# Designing a minibinder against a bacterial isoprenoid enzyme

The target is 2-C-methyl-D-erythritol 2,4-cyclodiphosphate synthase, a bacterial enzyme that helps make isoprenoid precursors. The site is mostly the face and edge of a β-sheet, together with the N-terminal tail and a nearby loop.

Target sequence: MNSENLFVGIGFDSHRFKKGNGLILAGVFIPFDKSFDAHSDGDIVCHSIIDAILGALPIEFEYNNIGTIFPDNDPKFKNANSLELLNTVVTKISNEFLINNCDVIVVLQEPKLRDYLNDMISNLKRILKTERVNIKPKTGEFMGFIGNKEGAAAFSVISISKKRS

Starting binder, 86 residues: MDELAEEIREKLEAAFDDDDLEVEFELSRTDDGGYRLSFTVRLKDTNRPLFAKESGTFDNEDDLREYVDIAIELIERALRIARELQ

This is the structural model for those sequences.
Amino acid sequence: MNSENLFVGIGFDSHRFKKGNGLILAGVFIPFDKSFDAHSDGDIVCHSIIDAILGALPIEFEYNNIGTIFPDNDPKFKNANSLELLNTVVTKISNEFLINNCDVIVVLQEPKLRDYLNDMISNLKRILKTERVNIKPKTGEFMGFIGNKEGAAAFSVISISKKRS
Amino acid sequence: MDELAEEIREKLEAAFDDDDLEVEFELSRTDDGGYRLSFTVRLKDTNRPLFAKESGTFDNEDDLREYVDIAIELIERALRIARELQ
Repeated sequence: MNSENLFVGIGFDSHRFKKGNGLILAGVFIPFDKSFDAHSDGDIVCHSIIDAILGALPIEFEYNNIGTIFPDNDPKFKNANSLELLNTVVTKISNEFLINNCDVIVVLQEPKLRDYLNDMISNLKRILKTERVNIKPKTGEFMGFIGNKEGAAAFSVISISKKRS
Repeated sequence: MDELAEEIREKLEAAFDDDDLEVEFELSRTDDGGYRLSFTVRLKDTNRPLFAKESGTFDNEDDLREYVDIAIELIERALRIARELQ
């Protein structure tokens, strides 16, 4: 394996639910009688992917953490939703890195995601600029708040390659 | 010897059984009685980590096992795709 150009990161995010009218996952609104209990839109898919990208980047890379990508004094990022934040992260790295793949596992009991997966994947393919995107919903394995229908989690893997100059 | 740590070690070593790779992990208990896992997959020839992630905490062993299974599935797929693109 040519190791010098390959970087892999894994990301994770989870939120409990609160009373509400739906979830946002990968930028897609999904009707549900609960929403994520979060200060943002709670998009655990986008957040886990951002976490995975940051984890894959070399520590010496200029935009390797949230603070360097989203300076507090930049008004462009005020009130941005999670899909817009993900786009910003990808844009910041795109001169040096290509995203090879993005695989996501979303763990929740309900709602069922089947009817929304194509739109979710389409959003991510457009933002990540790769056709190698997959999202798998899973149920029933976690014993805590997810198994009790009180929340959801997302796990993401990103592999990236350094661009040849 | 912790039976859970041995189980996880066996899963990780089997999943990343490759002459080019080395796997290390640490399983610890949190103050609240939960579990924290970190593991690293390294390239032997450069000693550079391909992947290193400290997980969050898990309340119970079954949640930790599910995390490990998910992580293995995702990382194995990412490595396979990267090899195909070479």

The binder's third strand pairs with target V8, while its second helix lies across the sheet. Each trial mutates the incumbent, the best binder so far, and is compared with it. All structures and binding changes come from computer modelling, not from experiments.

## 1. D20N

What happens when a binder loop aspartate loses its charge?

Prediction: D20N is expected to make little difference. The aspartate only grazes target M1 and the asparagine makes no lasting contact, so little seems to be at stake. The starting design stays.

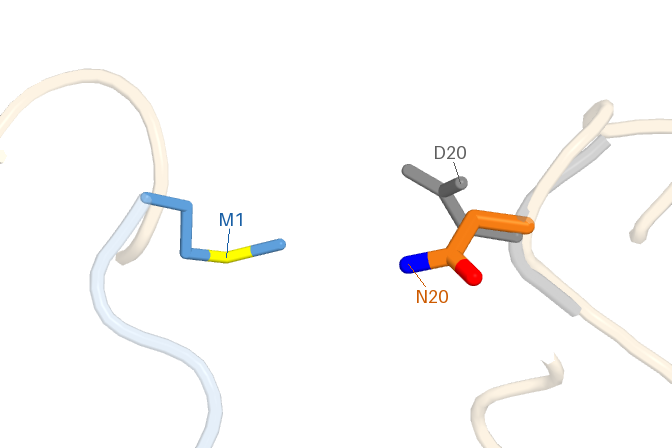
D20N near target M1, with the old side chain gray, the new one orange and target residues blue. These views use one predicted model apiece and draw its polar contacts as dashes; the text follows the consensus of the predictions, so the two can differ.

## 2. A78H

How does histidine fare in place of alanine in the second helix?

Prediction: A78H brings a large predicted loss and is dropped. The alanine rests against target V157, whereas the variant cannot be placed on the target with confidence. A bulky, polar ring probably does not fit between helix and sheet.

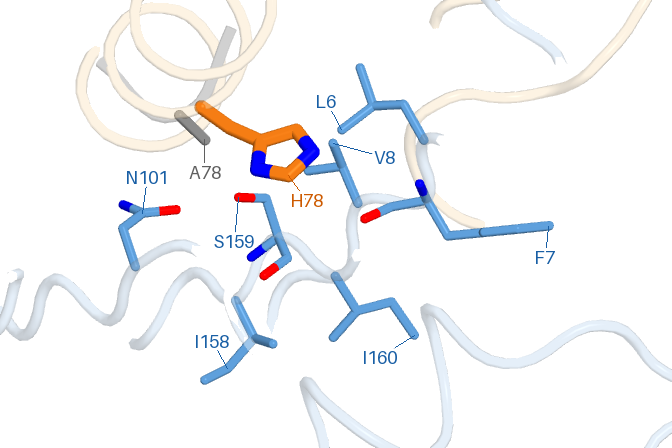
A78H, overlaid on the earlier design's pose, among target residues including V8, N101 and S159.

## 3. A82G

What if an alanine near the end of that helix becomes glycine?

Prediction: A82G is expected to help greatly and becomes the incumbent. The alanine sits against target L6; glycine only brushes L6 and N100, while binder Q86 gains a hydrogen bond to target S161. Removing the methyl group may let the helix end settle more comfortably.

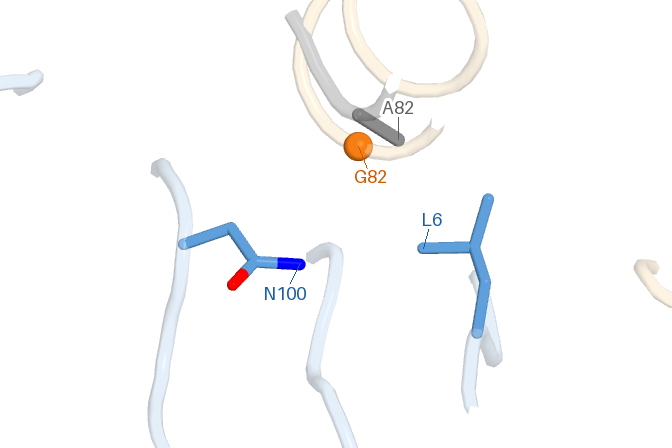
A82G beside target L6 and N100.

## 4. K53L

Can leucine stand in for lysine on the third strand?

Prediction: By the model, K53L is less likely to bind, so lysine stays. Leucine still touches target I10 but loses the hydrogen bond to its backbone and the salt bridge to target D51. Binder D63 also loses its hydrogen bond to target M143. The lysine's charged tip appears useful here.

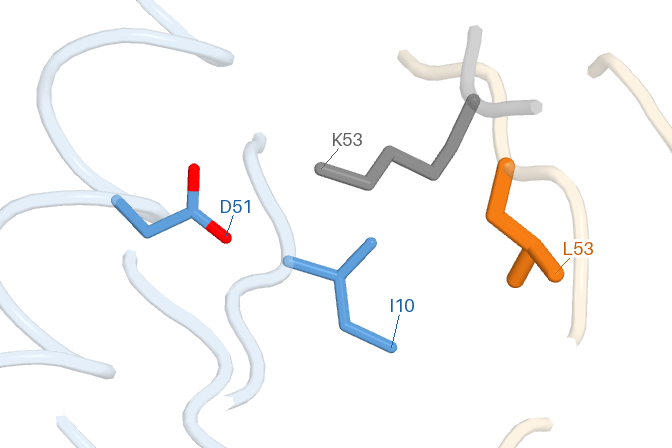
K53L with target I10 and D51.

## 5. I81A

What follows from trimming an isoleucine in the second helix?

Prediction: I81A is expected to hurt badly and is discarded. Both residues touch target N101, but alanine offers less surface. Binder R77 now lies near the like charge of target K136, and a new salt bridge from binder E84 to target R132 does not compensate. The isoleucine's bulk may keep the helix seated.

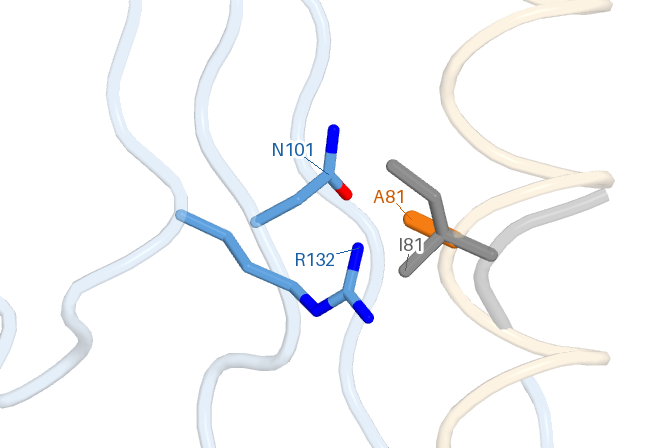
I81A with target N101 and R132.

## 6. R77Y

How does tyrosine compare with arginine midway along this helix?

Prediction: The result is a large predicted loss, and R77Y is rejected. Arginine forms a salt bridge with target D103. Tyrosine leans on that aspartate but cannot balance its charge, which probably accounts for the cost.

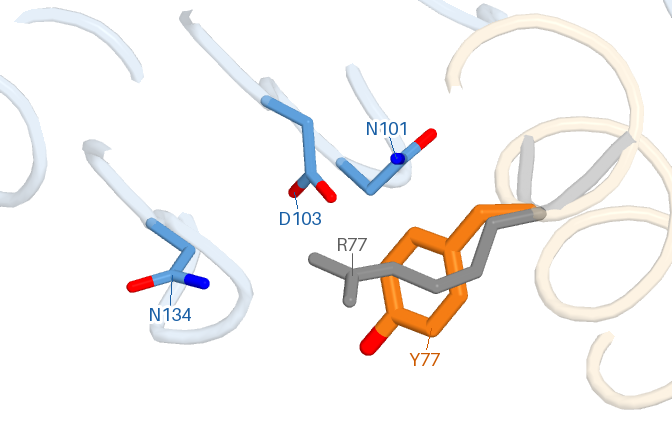
R77Y with target N101, D103 and N134.

## 7. R83I

What does swapping arginine for isoleucine do near the helix end?

Prediction: R83I is modelled as far less likely to bind and is set aside. Arginine only skims target S3 and L6, and isoleucine still skims L6, so the contacts do not explain the drop.

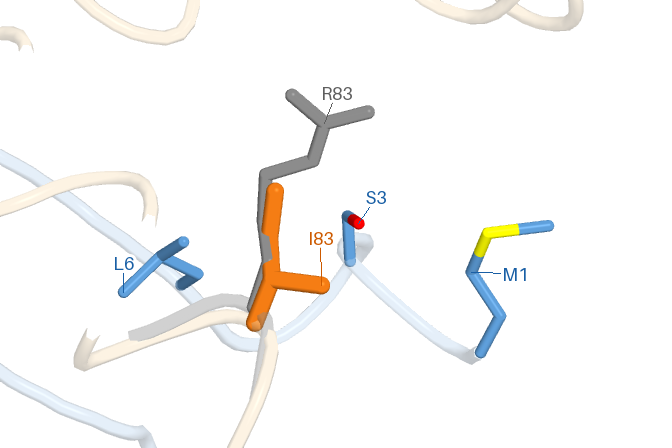
R83I near target M1, S3 and L6.

## 8. L85Y

What if the helix's last leucine becomes tyrosine?

Prediction: L85Y is expected to hurt, and leucine stays. Leucine nestles against target N100 and R132. Tyrosine adds a hydrogen bond to R132 but gives up N100, suggesting that fit matters more here than an extra polar bond.

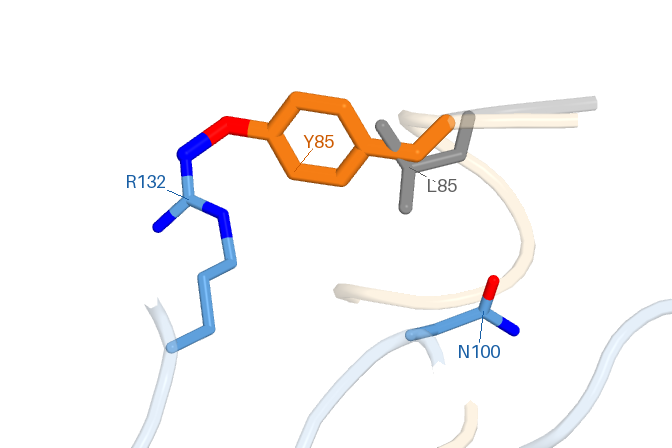
L85Y with target N100 and R132.

## 9. D59F

How does phenylalanine do in place of aspartate in the loop before the second helix?

Prediction: D59F gives a predicted gain and joins A82G in the incumbent. Neither side chain makes lasting contact with the target, although binder I75 now meets target V157. The effect is presumably indirect, and its cause is unclear.

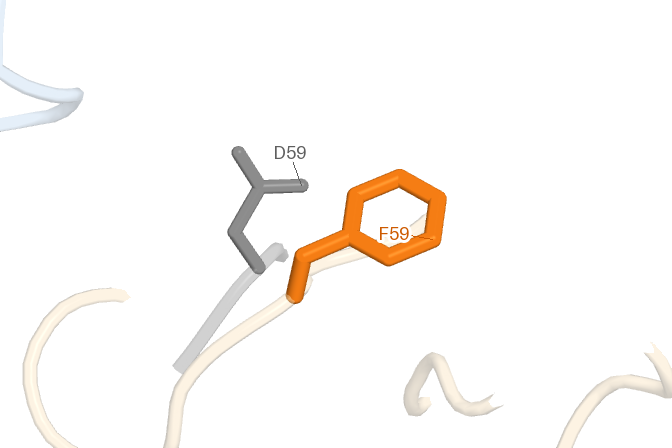
D59F, with no target residue close enough to draw.

## 10. R48H

What happens with histidine in place of arginine in the loop before the third strand?

Prediction: The model makes R48H more likely to bind, and it is carried forward. Arginine hydrogen-bonds to the backbone of target S3, E4 and L6. Histidine keeps only the L6 bond and still lies against target E4 and F7, while binder T46 gains contact and a hydrogen bond with E4. The compact ring may let this loop fit the target's tail better.

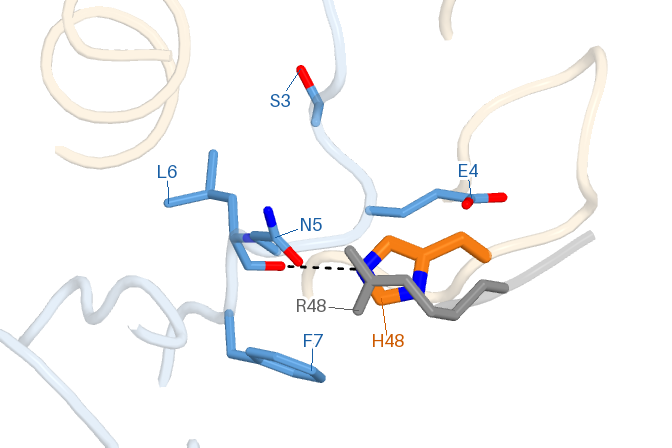
R48H alongside target S3 through F7.

## 11. E66P

What does proline do in place of a glutamate early in the second helix?

Prediction: A predicted loss rules out E66P. Glutamate forms a salt bridge with target K138 and touches target F142; proline does neither. Lacking a backbone NH, it may also distort the helix.

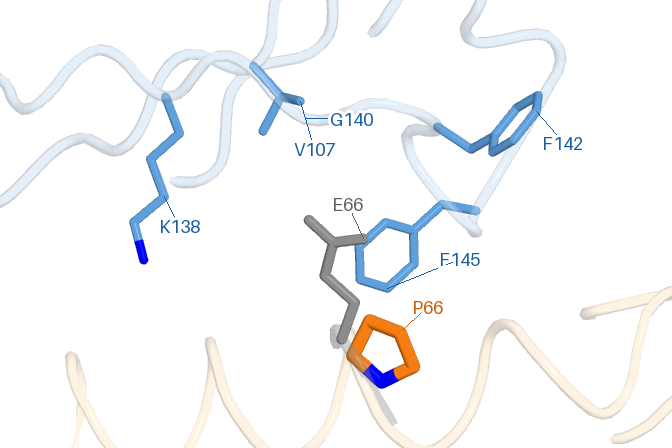
E66P with target residues including K138 and F142.

## 12. T46S

Does it matter if a loop threonine becomes serine?

Prediction: T46S is expected to hurt severely, so threonine stays. It touches and hydrogen-bonds to target E4, whereas serine loses hold, and binder H48 loses its bond to the backbone of target L6. Since both side chains have a hydroxyl, threonine's methyl group may be what steadies the loop.

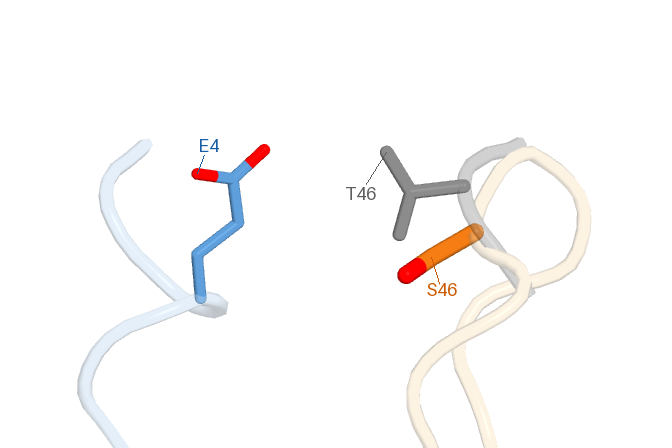
T46S beside target E4.

## 13. R77T

How does a small polar residue fare at binder position 77?

Prediction: R77T produces a large predicted loss and is not kept. Arginine pairs with target D103, but the threonine variant has no reliable modelled placement. Tyrosine and threonine differ greatly in size yet both lack charge, which points to the salt bridge.

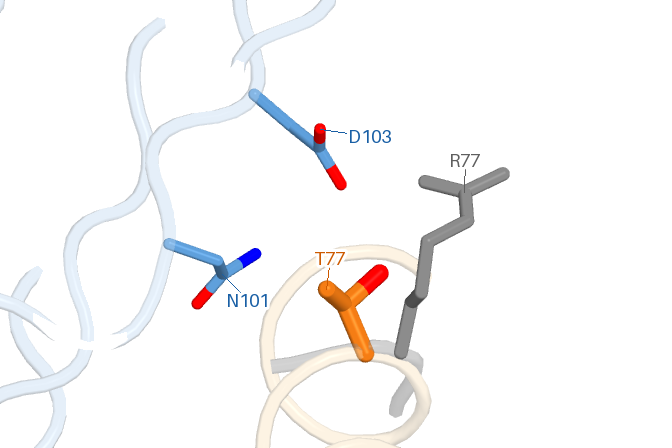
R77T, overlaid on the earlier design's pose, with target N101 and D103.

## 14. D17N

What if another loop aspartate becomes asparagine?

Prediction: Expected binding is essentially unchanged with D17N, and the incumbent stands. Neither residue engages the target. Binder I75 loses contact with target V157, which casts doubt on that contact as the reason for the predicted gain from D59F.

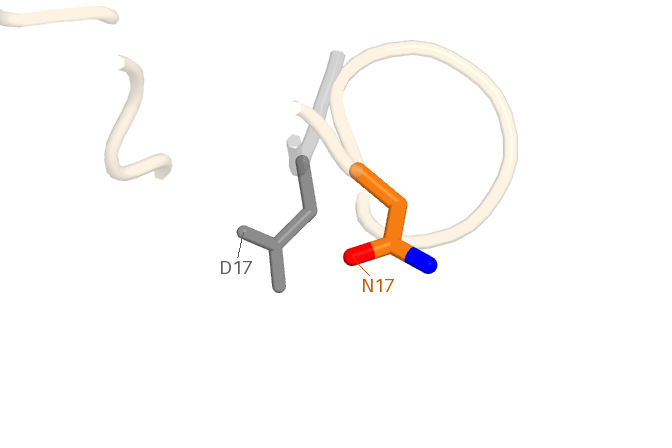
D17N, with no target residue close enough to draw.

## 15. L43D

How does aspartate compare with leucine on the second strand?

Prediction: L43D is expected neither to help nor to hurt, and is not adopted. Leucine lies against target S3 and E4. Aspartate hydrogen-bonds to S3, as does binder H48, while binder T46 loses its bond to E4. The tail seems to accept either arrangement.

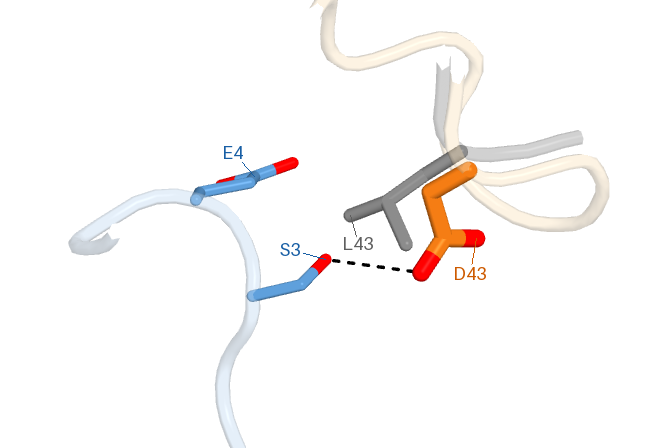
L43D with target S3 and E4.

## 16. F58V

What comes of replacing phenylalanine with valine in the loop before the second helix?

Prediction: By the model, F58V is much less likely to bind, and it is dropped. Phenylalanine meets target F142, which valine does not reach. Binder E66 also loses its salt bridge to target K138, although binder K53 regains one to target D51. The aromatic pair probably anchors this end of the interface.

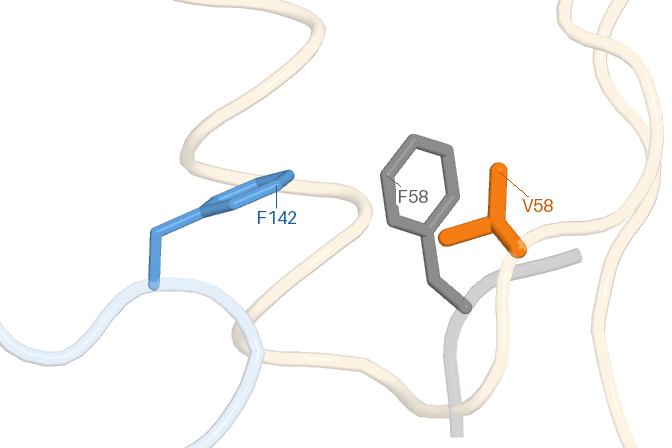
F58V with target F142.

## What this target wants

The best design is R48H/D59F/A82G, with a confidently modelled interface and a large predicted gain over the start.

Final binder: MDELAEEIREKLEAAFDDDDLEVEFELSRTDDGGYRLSFTVRLKDTNHPLFAKESGTFFNEDDLREYVDIAIELIERALRIGRELQ

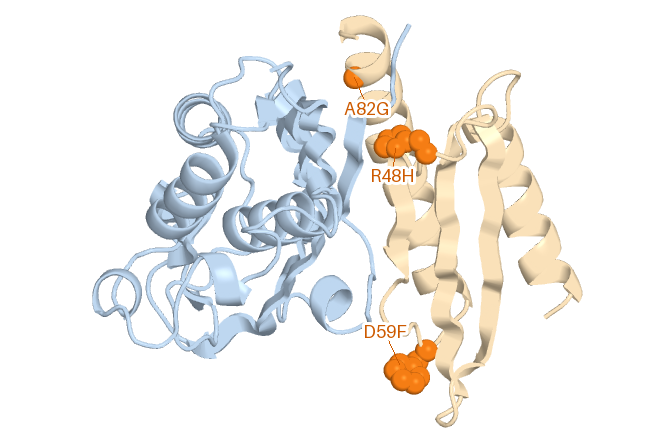
The final complex, with the target pale blue, the binder pale orange and the mutated side chains as orange spheres.

The modelled interface rests on binder L50 pairing with the backbone of target V8, and on binder Y67, I70 and L74 covering a hydrophobic patch of target I105, F155 and V157. These binder positions were not varied.

Around that core, the predictions favor complementary charges: binder R77 opposite target D103, and binder E66 opposite target K138, though only proline was tried at 66. They also prefer lysine to leucine at binder position 53, even though its salt bridge is absent from the final model.

Along the helix, they favor a small residue at binder position 78, glycine at 82, and the aliphatic I81 and L85. In the loops, they favor binder F58 against target F142, and binder T46 and H48 against the target's N-terminal segment. Binder F59 and R83 are preferred for reasons the contacts do not reveal, while positions 17, 20 and 43 tolerate the swaps tried.

The predictions argue against removing the charge at 77, adding bulk at 78 or 85, putting proline at 66, and trimming the side chains at 46, 58 or 81.